# Nanobody Binding to a Nucleotidyl Transferase Domain: Worked Problems

Target, polymerase nucleotidyl transferase domain-containing protein from Rhodospirillales: MHVDKVLPDELLKPLVSALAPKRVILFGSRARGDAHPDSDWDLLVILDDDAPPERLGWRARHEARKGFHRAVDIVACRESAFRARRDIAGTLPFAADSEGIVVYERE

Starting binder, a nanobody, with residues numbered sequentially along the chain: EVQLVESGGGLVQTGDSLRLSCAASGSIFDFYAEAWFRQAPGKQRELVARVDDNGRLAYADFAKVRFTISRDTAKQTVYLQMSSLRPEDTAVYYCAVYLNNYFYWGQGTQVTVSS

Structure prediction before any mutation:
């Protein structure tokens, strides 16, 4: 039996610390299993509805990724926004819901 | 402890069908997703199919029409039904599960499709 990590700790741990997410979803080529080593990390970060507005901002996302040297795209949204859009084709919540892998969930 | 045992592989002819099974020691209900991957000699492991904890399905392009992933929670088993098999489907097929930030996968079962 083999075990691997889905998301590198040097990405996941700072992200959780900076954004205090409810859930983190990996999507895109790495979730589909067709990524190459240089492929981007595409992450949807789901926040509590009462998260402060600045946690959705560029500074918070910058702090979350600043120690990670590979290409990463972080999009954050509140849980209610995720639920409202998860069934709408063409949106990021739809893509994450369709092909994504949950890599972190707060208890 | 998570343990996965694949079965159902073998030698078949082009055009045949085959069903792979994967028995999980943990509850399937607790996993975020279950999947099948395959790896042919000299190639990278590639996703075949995945089902998540909401029942949502993902298939690789080569599998969308010919393969079906399913699960039986009562038996703690994940299946891959393969039809219209071709020589390019020859590979070791691995069962996998996702739990937290971990990806667990088994020893694999060989599928060989002769022309």
């Amino acid at each position: 039996m083999h075990v691997d990590k889905v998301l590198p700790d040097e990405l996941l741990k700072p992200l959780v610390s900076a954004l205090a997410p409810k859930r983190v979803i990996l999507f895109g080529s790495r979730a589909r299993g067709d990524a190459h080593p240089d492929s981007d990390w595409d992450l949807l970060v789901i926040l509590d509805d009462d998260a402060p507005p600045e946690r959705l901002g560029w500074r918070a996302r910058h702090e979350a990724r600043k120690g990670f040297h590979r290409a990463v795209d972080i999009v954050a949204c509140r849980e209610s926004a995720f639920r409202a859009r998860r069934d709408i084709a063409g949106t990021l919540p739809f893509a994450a819901d369709s092909e994504g892998i949950v890599v972190y969930e707060r208890e | 402890e998570v343990q996965l045992v694949e079965s159902g592989g073998g030698l078949v002819q082009t055009g045949d069908s085959l069903r792979l099974s994967c028995a999980a020691s943990g509850s399937i209900f607790d996993f975020y997703a279950e999947a099948w991957f395959r790896q042919a000699p000299g190639k990278q492991r590639e996703l075949v199919a995945r089902v998540d904890d909401n029942g949502r399905l993902a298939y690789a392009d080569f599998a969308k029409v010919r393969f079906t992933i399913s699960r039986d929670t009562a038996k703690q088993t994940v299946y891959l039904q393969m039809s219209s098999l071709r020589p390019e489907d020859t590979a070791v097929y691995y069962c996998a599960v996702y739990l937290n930030n971990y990806f667990y996968w088994g020893q694999g079962t060989q599928v060989t499709v002769s022309s």

Every structure and every outcome below is a structure prediction model's judgment of the interface, not a laboratory measurement.

## Step 1

Problem: In the binder's CDR3, does the substitution Tyr104 to Arg help or hurt predicted binding?

Solution: Hurts, according to the prediction. The baseline keeps Tyr104. There, the tyrosine's side chain rests against the target's Met1 and Val3, two nonpolar residues at the start of the target chain. With arginine, the model does not settle on a reliable placement, so no replacement contacts can be read. A likely reason is polarity: a charged side chain is a poorer partner for methionine and valine than an aromatic one.

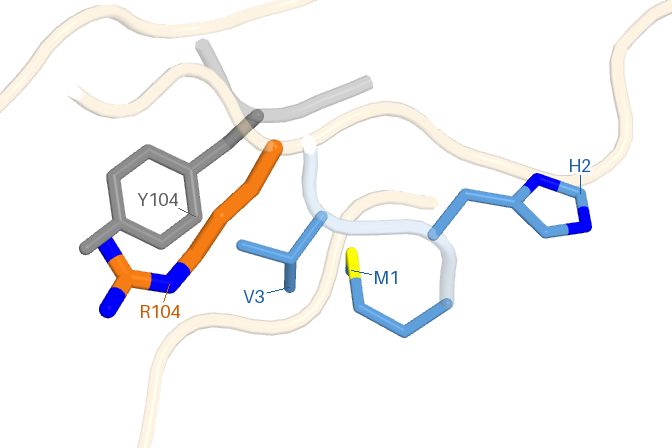
Close-up of Tyr104 to Arg near the target's Met1, His2 and Val3, with the old side chain in gray, the new one in orange and the target's residues in blue. The close-ups each come from a single predicted structure, whose polar contacts are dashed; the text follows the consensus of the predictions, so the two can differ.

## Step 2

Problem: Describe how the Tyr98 to Thr variant, also changed in CDR3, is predicted to bind the target compared with the baseline.

Solution: It is predicted to bind more weakly than the baseline, which therefore keeps Tyr98. In the baseline, this tyrosine lies against the target's Val6 and Ile101, both nonpolar. The threonine variant gives no dependable picture of what takes over. Threonine is much smaller and has no aromatic ring, so it probably covers less of this nonpolar surface.

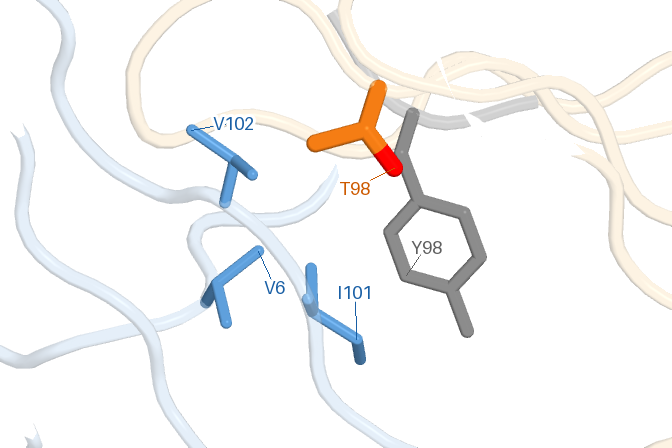
Close-up of Tyr98 to Thr near the target's Val6, Ile101 and Val102.

## Step 3

Problem: When comparing with the baseline, could you kindly tell me if the Asn54 to Leu version, changed in CDR2, has improved predicted binding to the target?

Solution: No, predicted binding has declined, and Asn54 stays. The baseline asparagine makes only a slight contact with the target's Arg86, so little is visibly at stake. The leucine variant has no trustworthy modelled position, which leaves the cause uncertain. One modest inference is that a nonpolar side chain suits the neighborhood of a charged arginine less well than a polar one does.

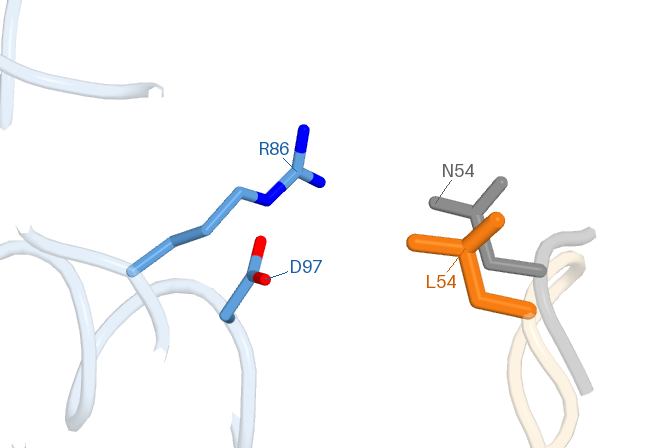
Close-up of Asn54 to Leu near the target's Arg86 and Asp97.

## Step 4

Problem: Two substitutions are made together: Asp53 to Phe in CDR2 and Asn100 to Asp in CDR3. Can this double variant out-bind the baseline in the prediction?

Solution: No, it falls far short, and neither substitution is carried forward. In the baseline, Asp53 has no lasting contact with the target, while Asn100 lightly touches the target's Val102 and Val103. The model is unsure how the double variant sits. Placing a negative charge beside two valines may be unfavorable, but the large predicted loss cannot be assigned to either substitution, because they are tested only as a pair.

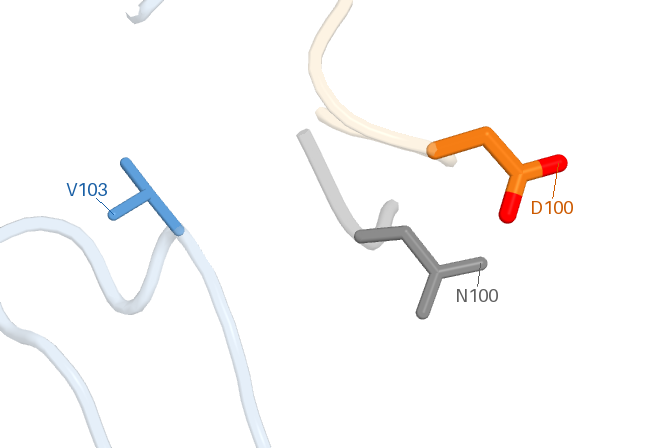
Close-up of Asn100 to Asp near the target's Val103.

## Step 5

Problem: Does Tyr102 to Glu, in CDR3, help or hurt predicted binding?

Solution: Neither; the prediction puts it about level with the baseline, which keeps Tyr102. The tyrosine lies against the target's Val3 and Lys5. The glutamate still touches Val3 and now forms a salt bridge with Lys5, a natural match of opposite charges. Elsewhere, the binder's Asp53 comes close to the target's Glu105, which is also negative. The new salt bridge may simply make up for the lost aromatic contact.

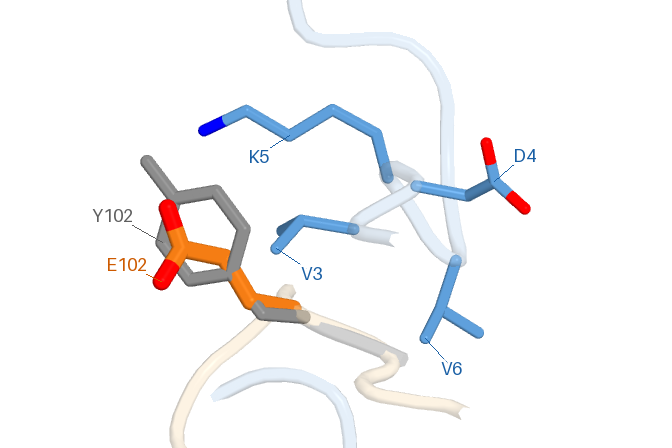
Close-up of Tyr102 to Glu near the target's Val3, Asp4, Lys5 and Val6.

## Step 6

Problem: Describe how the Tyr32 to Gln variant, changed in CDR1, is predicted to bind the target compared with the baseline.

Solution: It is predicted to bind much more weakly than the baseline, so Tyr32 remains. In the baseline, this tyrosine sits against the target's Val102. For the glutamine variant, the model offers no clear arrangement. Glutamine is polar and lacks the aromatic ring, which may cost some nonpolar contact in this setting. One valine contact hardly accounts for so large a predicted drop, however, and the contacts do not explain the rest.

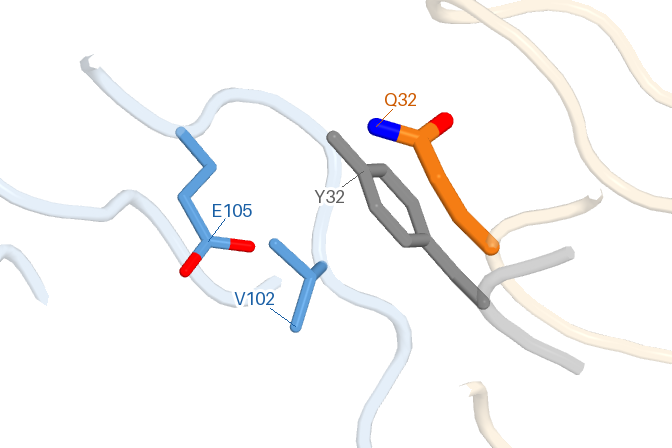
Close-up of Tyr32 to Gln near the target's Val102 and Glu105.

## Step 7

Problem: When comparing with the baseline, could you kindly tell me if the Arg56 to Phe version, changed in CDR2, has improved predicted binding to the target?

Solution: No, predicted binding has declined, and Arg56 is retained. The baseline arginine lies along the target's Asp97 and forms a salt bridge with it, although the target's Arg86, with the same positive charge, is also close. The phenylalanine variant yields no firm set of contacts. Phenylalanine carries no charge and cannot form the salt bridge, which is a plausible reason for the loss.

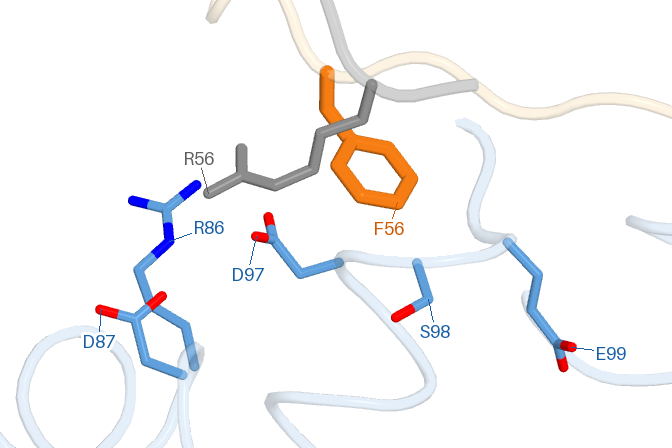
Close-up of Arg56 to Phe near the target's Arg86, Asp87, Asp97, Ser98 and Glu99.

## Step 8

Problem: Can the Asn101 to Ala variant, changed in CDR3, out-bind the baseline in the prediction?

Solution: No, it falls far short, and Asn101 stays in place. This asparagine does several jobs in the baseline. Its backbone pairs with the backbone of the target's Val6, its side chain hydrogen-bonds to the backbone of Leu7, and it also touches Leu7 and Leu12. No settled picture emerges for the alanine variant. Alanine's side chain cannot make a hydrogen bond, so losing the link to Leu7 is a reasonable suspect.

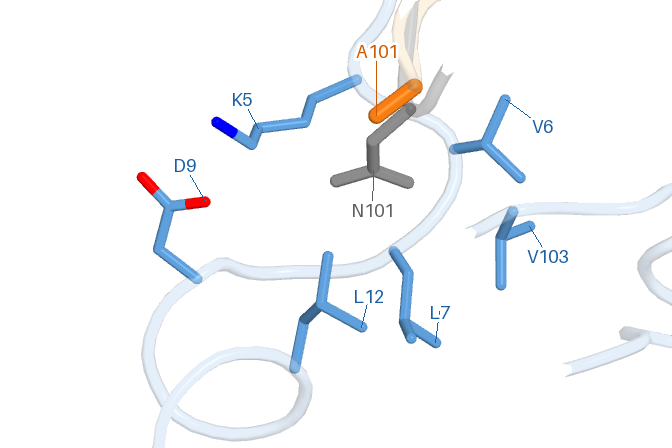
Close-up of Asn101 to Ala near the target's Lys5, Val6, Leu7, Asp9, Leu12 and Val103.

## Step 9

Problem: Does Arg50 to Ile, in CDR2, help or hurt predicted binding?

Solution: Hurts, and by a wide margin in the prediction. The baseline keeps Arg50, whose side chain hydrogen-bonds to the backbone of the target's Ala31 and Glu99 and also touches Ile101. The model cannot place the isoleucine variant with any assurance. Isoleucine could suit a nonpolar neighbor such as Ile101, but its side chain cannot hydrogen-bond, which probably matters more here.

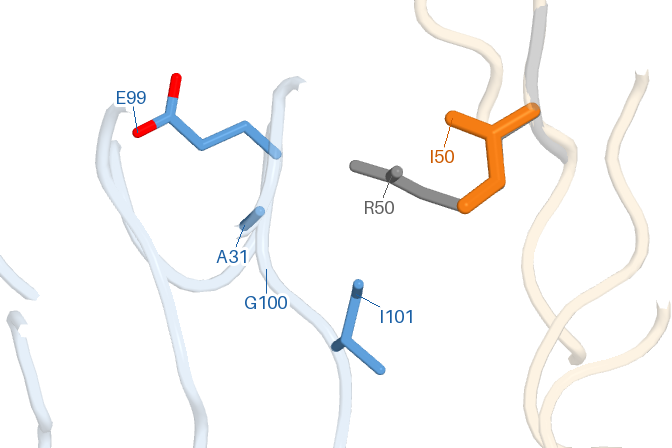
Close-up of Arg50 to Ile, with the variant laid onto the earlier design's pose, near the target's Ala31, Glu99, Gly100 and Ile101.

## Step 10

Problem: Two substitutions arrive together: Arg56 to Lys in CDR2 and Tyr102 to Arg in CDR3. How is this variant predicted to bind the target compared with the baseline?

Solution: It is predicted to bind much more weakly, and both original residues stay. In the baseline, Arg56 forms its salt bridge with the target's Asp97, and Tyr102 rests on Val3 and Lys5. The variant's contacts are not modelled reliably. Lysine keeps the positive charge at position 56, whereas arginine at 102 puts a positive charge near the target's positive Lys5. That repulsion may contribute, but the pair is not separated, so neither substitution can be blamed alone.

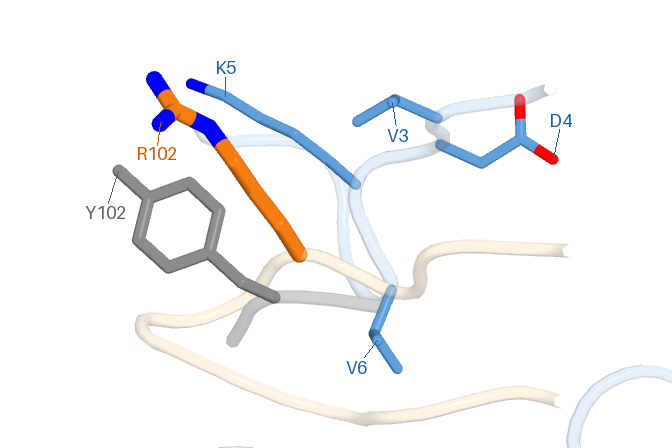
Close-up of Tyr102 to Arg near the target's Val3, Asp4, Lys5 and Val6.

## Step 11

Problem: When comparing with the baseline, could you kindly tell me if the Arg56 to Gln version, changed in CDR2, has improved predicted binding to the target?

Solution: No, predicted binding has declined steeply, and Arg56 stays. The contacts at stake are again the salt bridge and close contact with the target's Asp97, with Arg86 nearby. The model does not commit to a position for the glutamine variant. Glutamine is polar but uncharged, so it cannot replace the salt bridge; that is the likeliest simple reason, though it does not explain why the drop is so large.

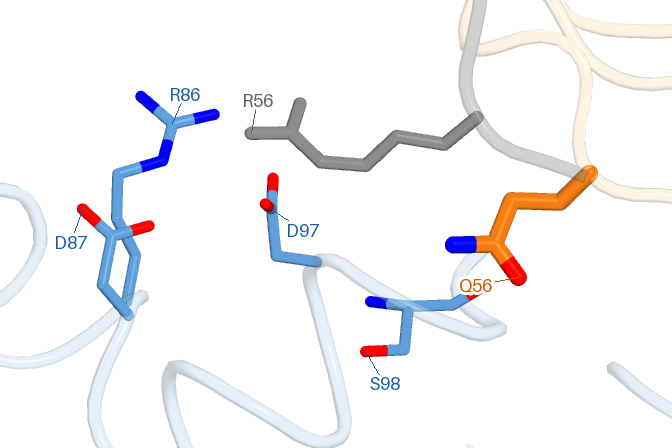
Close-up of Arg56 to Gln near the target's Arg86, Asp87, Asp97 and Ser98.

## Step 12

Problem: Two neighboring CDR3 residues change together: Phe103 to Val and Tyr104 to Ile. Can this variant out-bind the baseline in the prediction?

Solution: No, it ties, and the baseline keeps Phe103 and Tyr104. Position 103 retains its backbone-to-backbone hydrogen bond with the target's Asp4 and its contact with that residue, and valine also touches Val6. Isoleucine at 104 still meets Met1 and Val3. One backbone hydrogen bond, from the binder's Gly106 to the target's His2, disappears. Nonpolar side chains seem able to stand in for the aromatic ones here, at least as a pair.

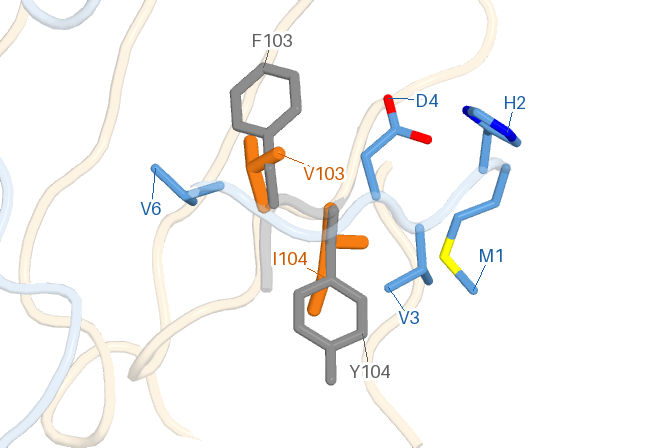
Close-up of Phe103 to Val and Tyr104 to Ile near the target's Met1, His2, Val3, Asp4 and Val6.

## Step 13

Problem: Does Arg50 to Leu, in CDR2, help or hurt predicted binding?

Solution: Hurts, again by a large predicted margin, and Arg50 stays. The baseline arginine's side chain hydrogen-bonds to the backbone of the target's Ala31 and Glu99, besides touching Ile101. No believable set of contacts is available for the leucine variant. Like isoleucine, leucine is nonpolar and cannot supply those hydrogen bonds, so the same inference covers both substitutions.

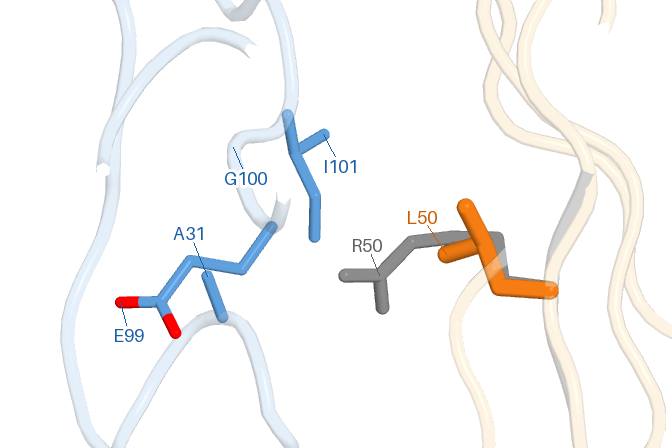
Close-up of Arg50 to Leu, with the variant laid onto the earlier design's pose, near the target's Ala31, Glu99, Gly100 and Ile101.

## Step 14

Problem: Two substitutions are combined: Tyr32 to Gln in CDR1 and Phe103 to Ala in CDR3. How is this variant predicted to bind the target compared with the baseline?

Solution: It is predicted to bind more tightly, so Gln32 and Ala103 both enter the baseline. Glutamine at 32 still touches the target's Val102. Alanine at 103 keeps the backbone-to-backbone hydrogen bond with Asp4 but gives up the phenylalanine's side-chain contact there, and Gly106 loses its backbone hydrogen bond to His2. The contacts listed do not explain the gain. Tyr32 to Gln is predicted to be harmful alone in step 6, so its effect seems to depend on its surroundings; Phe103 to Ala is not tested alone.

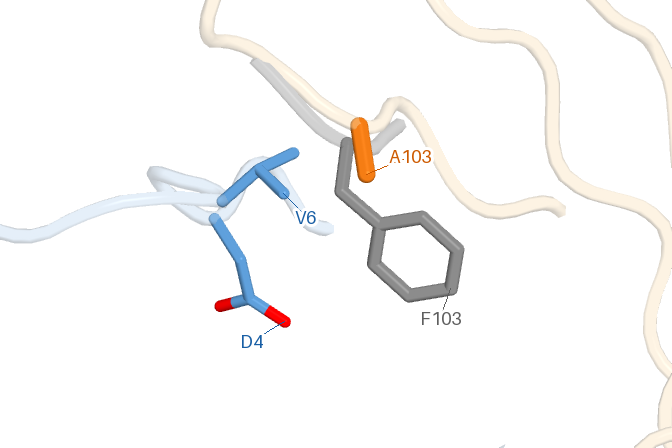
Close-up of Phe103 to Ala near the target's Asp4 and Val6.

## Step 15

Problem: When comparing with the new baseline, could you kindly tell me if the Asn101 to Glu version, changed in CDR3, has improved predicted binding to the target?

Solution: No, predicted binding has declined sharply, and Asn101 remains. In this baseline, the asparagine pairs backbone to backbone with the target's Val6, its side chain hydrogen-bonds to the backbone of Leu7, and it touches Leu7, Leu12 and Val103. The glutamate variant has no convincing modelled fit. Glutamate is larger and negatively charged, which probably sits poorly among these nonpolar neighbors.

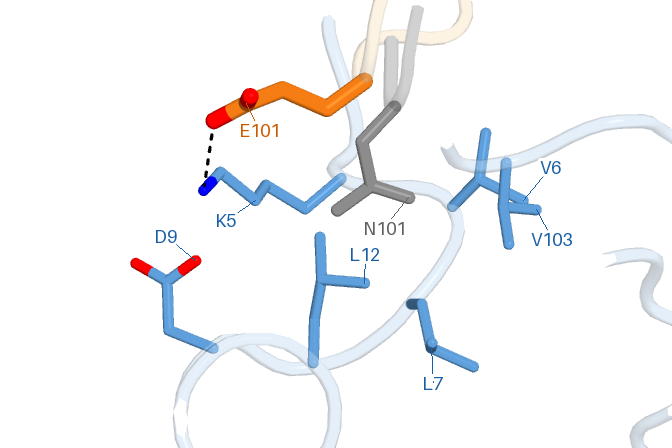
Close-up of Asn101 to Glu near the target's Lys5, Val6, Leu7, Asp9, Leu12 and Val103.

## Step 16

Problem: Arg56 to Ser in CDR2 is combined with Asn100 to Thr in CDR3. Can this variant out-bind the baseline in the prediction?

Solution: No, it ties, and neither substitution is kept. Arg56 now has salt bridges with the target's Asp87 and Asp97, and serine gives these up for a faint contact with Ser98. Threonine at 100 lightly touches a wider set of target residues: Val6, Ile101, Val102, Val103 and Tyr104. Gln32 gains a side-chain hydrogen bond to the backbone of Val102, while Arg50 loses its contact with Ile101. Gains and losses may cancel, but the pair hides each substitution's share.

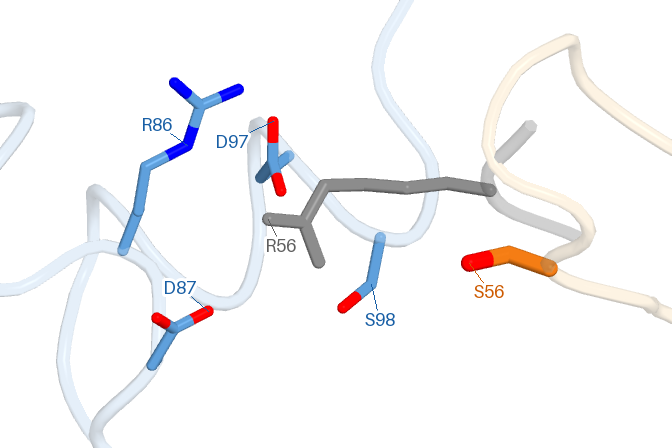
Close-up of Arg56 to Ser near the target's Arg86, Asp87, Asp97 and Ser98.

## Step 17

Problem: Does Asn100 to Met, in CDR3, help or hurt predicted binding?

Solution: Hurts, in the model's estimate, and Asn100 stays. The asparagine only grazes the target's Val102 and Val103. Methionine instead lies against the target's own Tyr104, which looks like a fuller contact than the one it replaces. The contacts therefore do not explain the decline. The useful lesson is that a larger nonpolar side chain can gain a neighbor and still leave the predicted interface weaker.

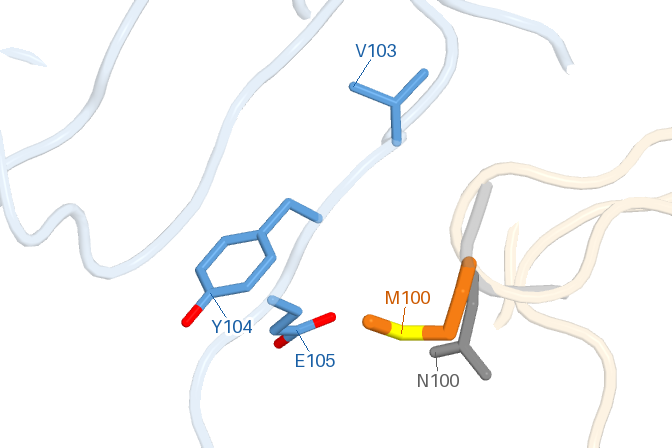
Close-up of Asn100 to Met near the target's Val103, Tyr104 and Glu105.

## Step 18

Problem: Describe how the Asp52 to Tyr variant, changed in CDR2, is predicted to bind the target compared with the baseline.

Solution: It is predicted to bind more tightly, and Tyr52 joins the baseline. The original aspartate has only a marginal contact with the target's Asp97, another negative residue. Tyrosine's side chain hydrogen-bonds to the backbone of Glu99 and Gly100 and also lies against Glu99. Gln32 gains a side-chain hydrogen bond to the backbone of Val102 as well. Removing a negative charge from an acidic patch while adding hydrogen bonds is a plausible source of the improvement.

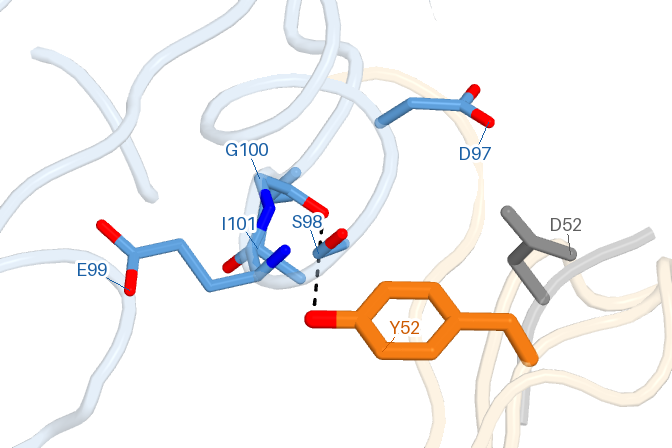
Close-up of Asp52 to Tyr near the target's Asp97, Ser98, Glu99, Gly100 and Ile101.

## Step 19

Problem: When comparing with the baseline, could you kindly tell me if the Ala58 to Leu version, changed in CDR2, has improved predicted binding to the target?

Solution: Yes, predicted binding has improved, and Leu58 is carried forward. Alanine at this position has no lasting contact with the target. Leucine, with its larger side chain, rests against the target's Glu99, the residue that Tyr52 also touches. The simplest inference is that the added size lets position 58 take part in the interface.

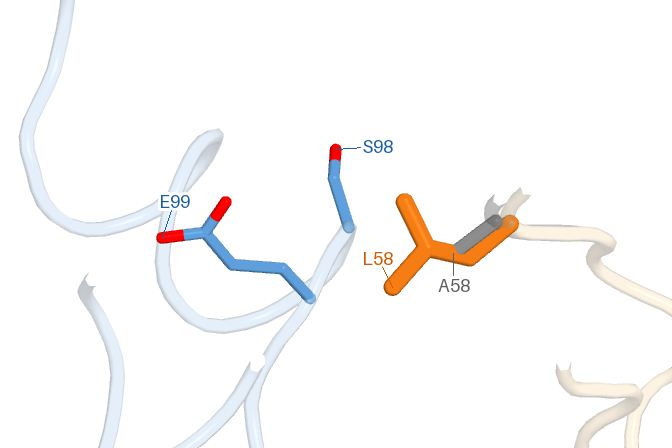
Close-up of Ala58 to Leu near the target's Ser98 and Glu99.

## The Final Design

The overall best is the design from step 19, carrying Tyr32 to Gln, Asp52 to Tyr, Ala58 to Leu and Phe103 to Ala. It is predicted to bind far better than the starting binder: EVQLVESGGGLVQTGDSLRLSCAASGSIFDFQAEAWFRQAPGKQRELVARVYDNGRLLYADFAKVRFTISRDTAKQTVYLQMSSLRPEDTAVYYCAVYLNNYAYWGQGTQVTVSS

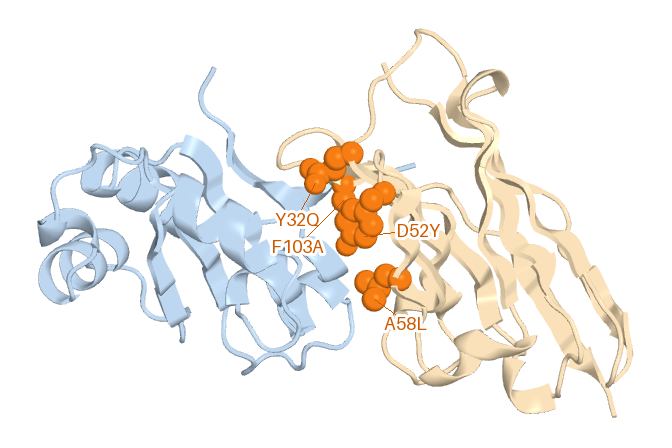
The whole final complex, with the target in pale blue, the binder in pale orange and the side chains that differ from the start as orange spheres.

## What This Target Wants from a Binder

The predictions favor a binder that meets two stretches of the target: its first residues, Met1 to Leu7, and the segment from Asp97 to Val103.

In CDR2, position 50 calls for arginine, whose side chain hydrogen-bonds to the target's backbone; isoleucine and leucine both do much worse. Position 52 favors tyrosine over aspartate, and position 58 favors leucine over alanine, with both new side chains meeting Glu99. At position 56, arginine is the safest choice beside the acidic Asp97. Phenylalanine and glutamine lose ground there, yet serine ties when paired with a change at 100, so the charge may not be indispensable in every setting.

In CDR3, position 101 wants asparagine: neither small alanine nor charged glutamate replaces it. Position 98 favors tyrosine over threonine against nonpolar Val6 and Ile101. Position 104 suits a nonpolar or aromatic side chain, not arginine. Position 102 accepts tyrosine or glutamate near Lys5; arginine there is doubtful, having been tested only alongside another change. Position 100 gains nothing from methionine.

Positions 32 and 103 call for caution. Glutamine at 32 does badly alone but well with alanine at 103, so the predictions support the pair rather than either change by itself. Overall, they advise against nonpolar replacements where a side chain hydrogen-bonds to the target's backbone, and against judging a substitution by its number of neighbors alone.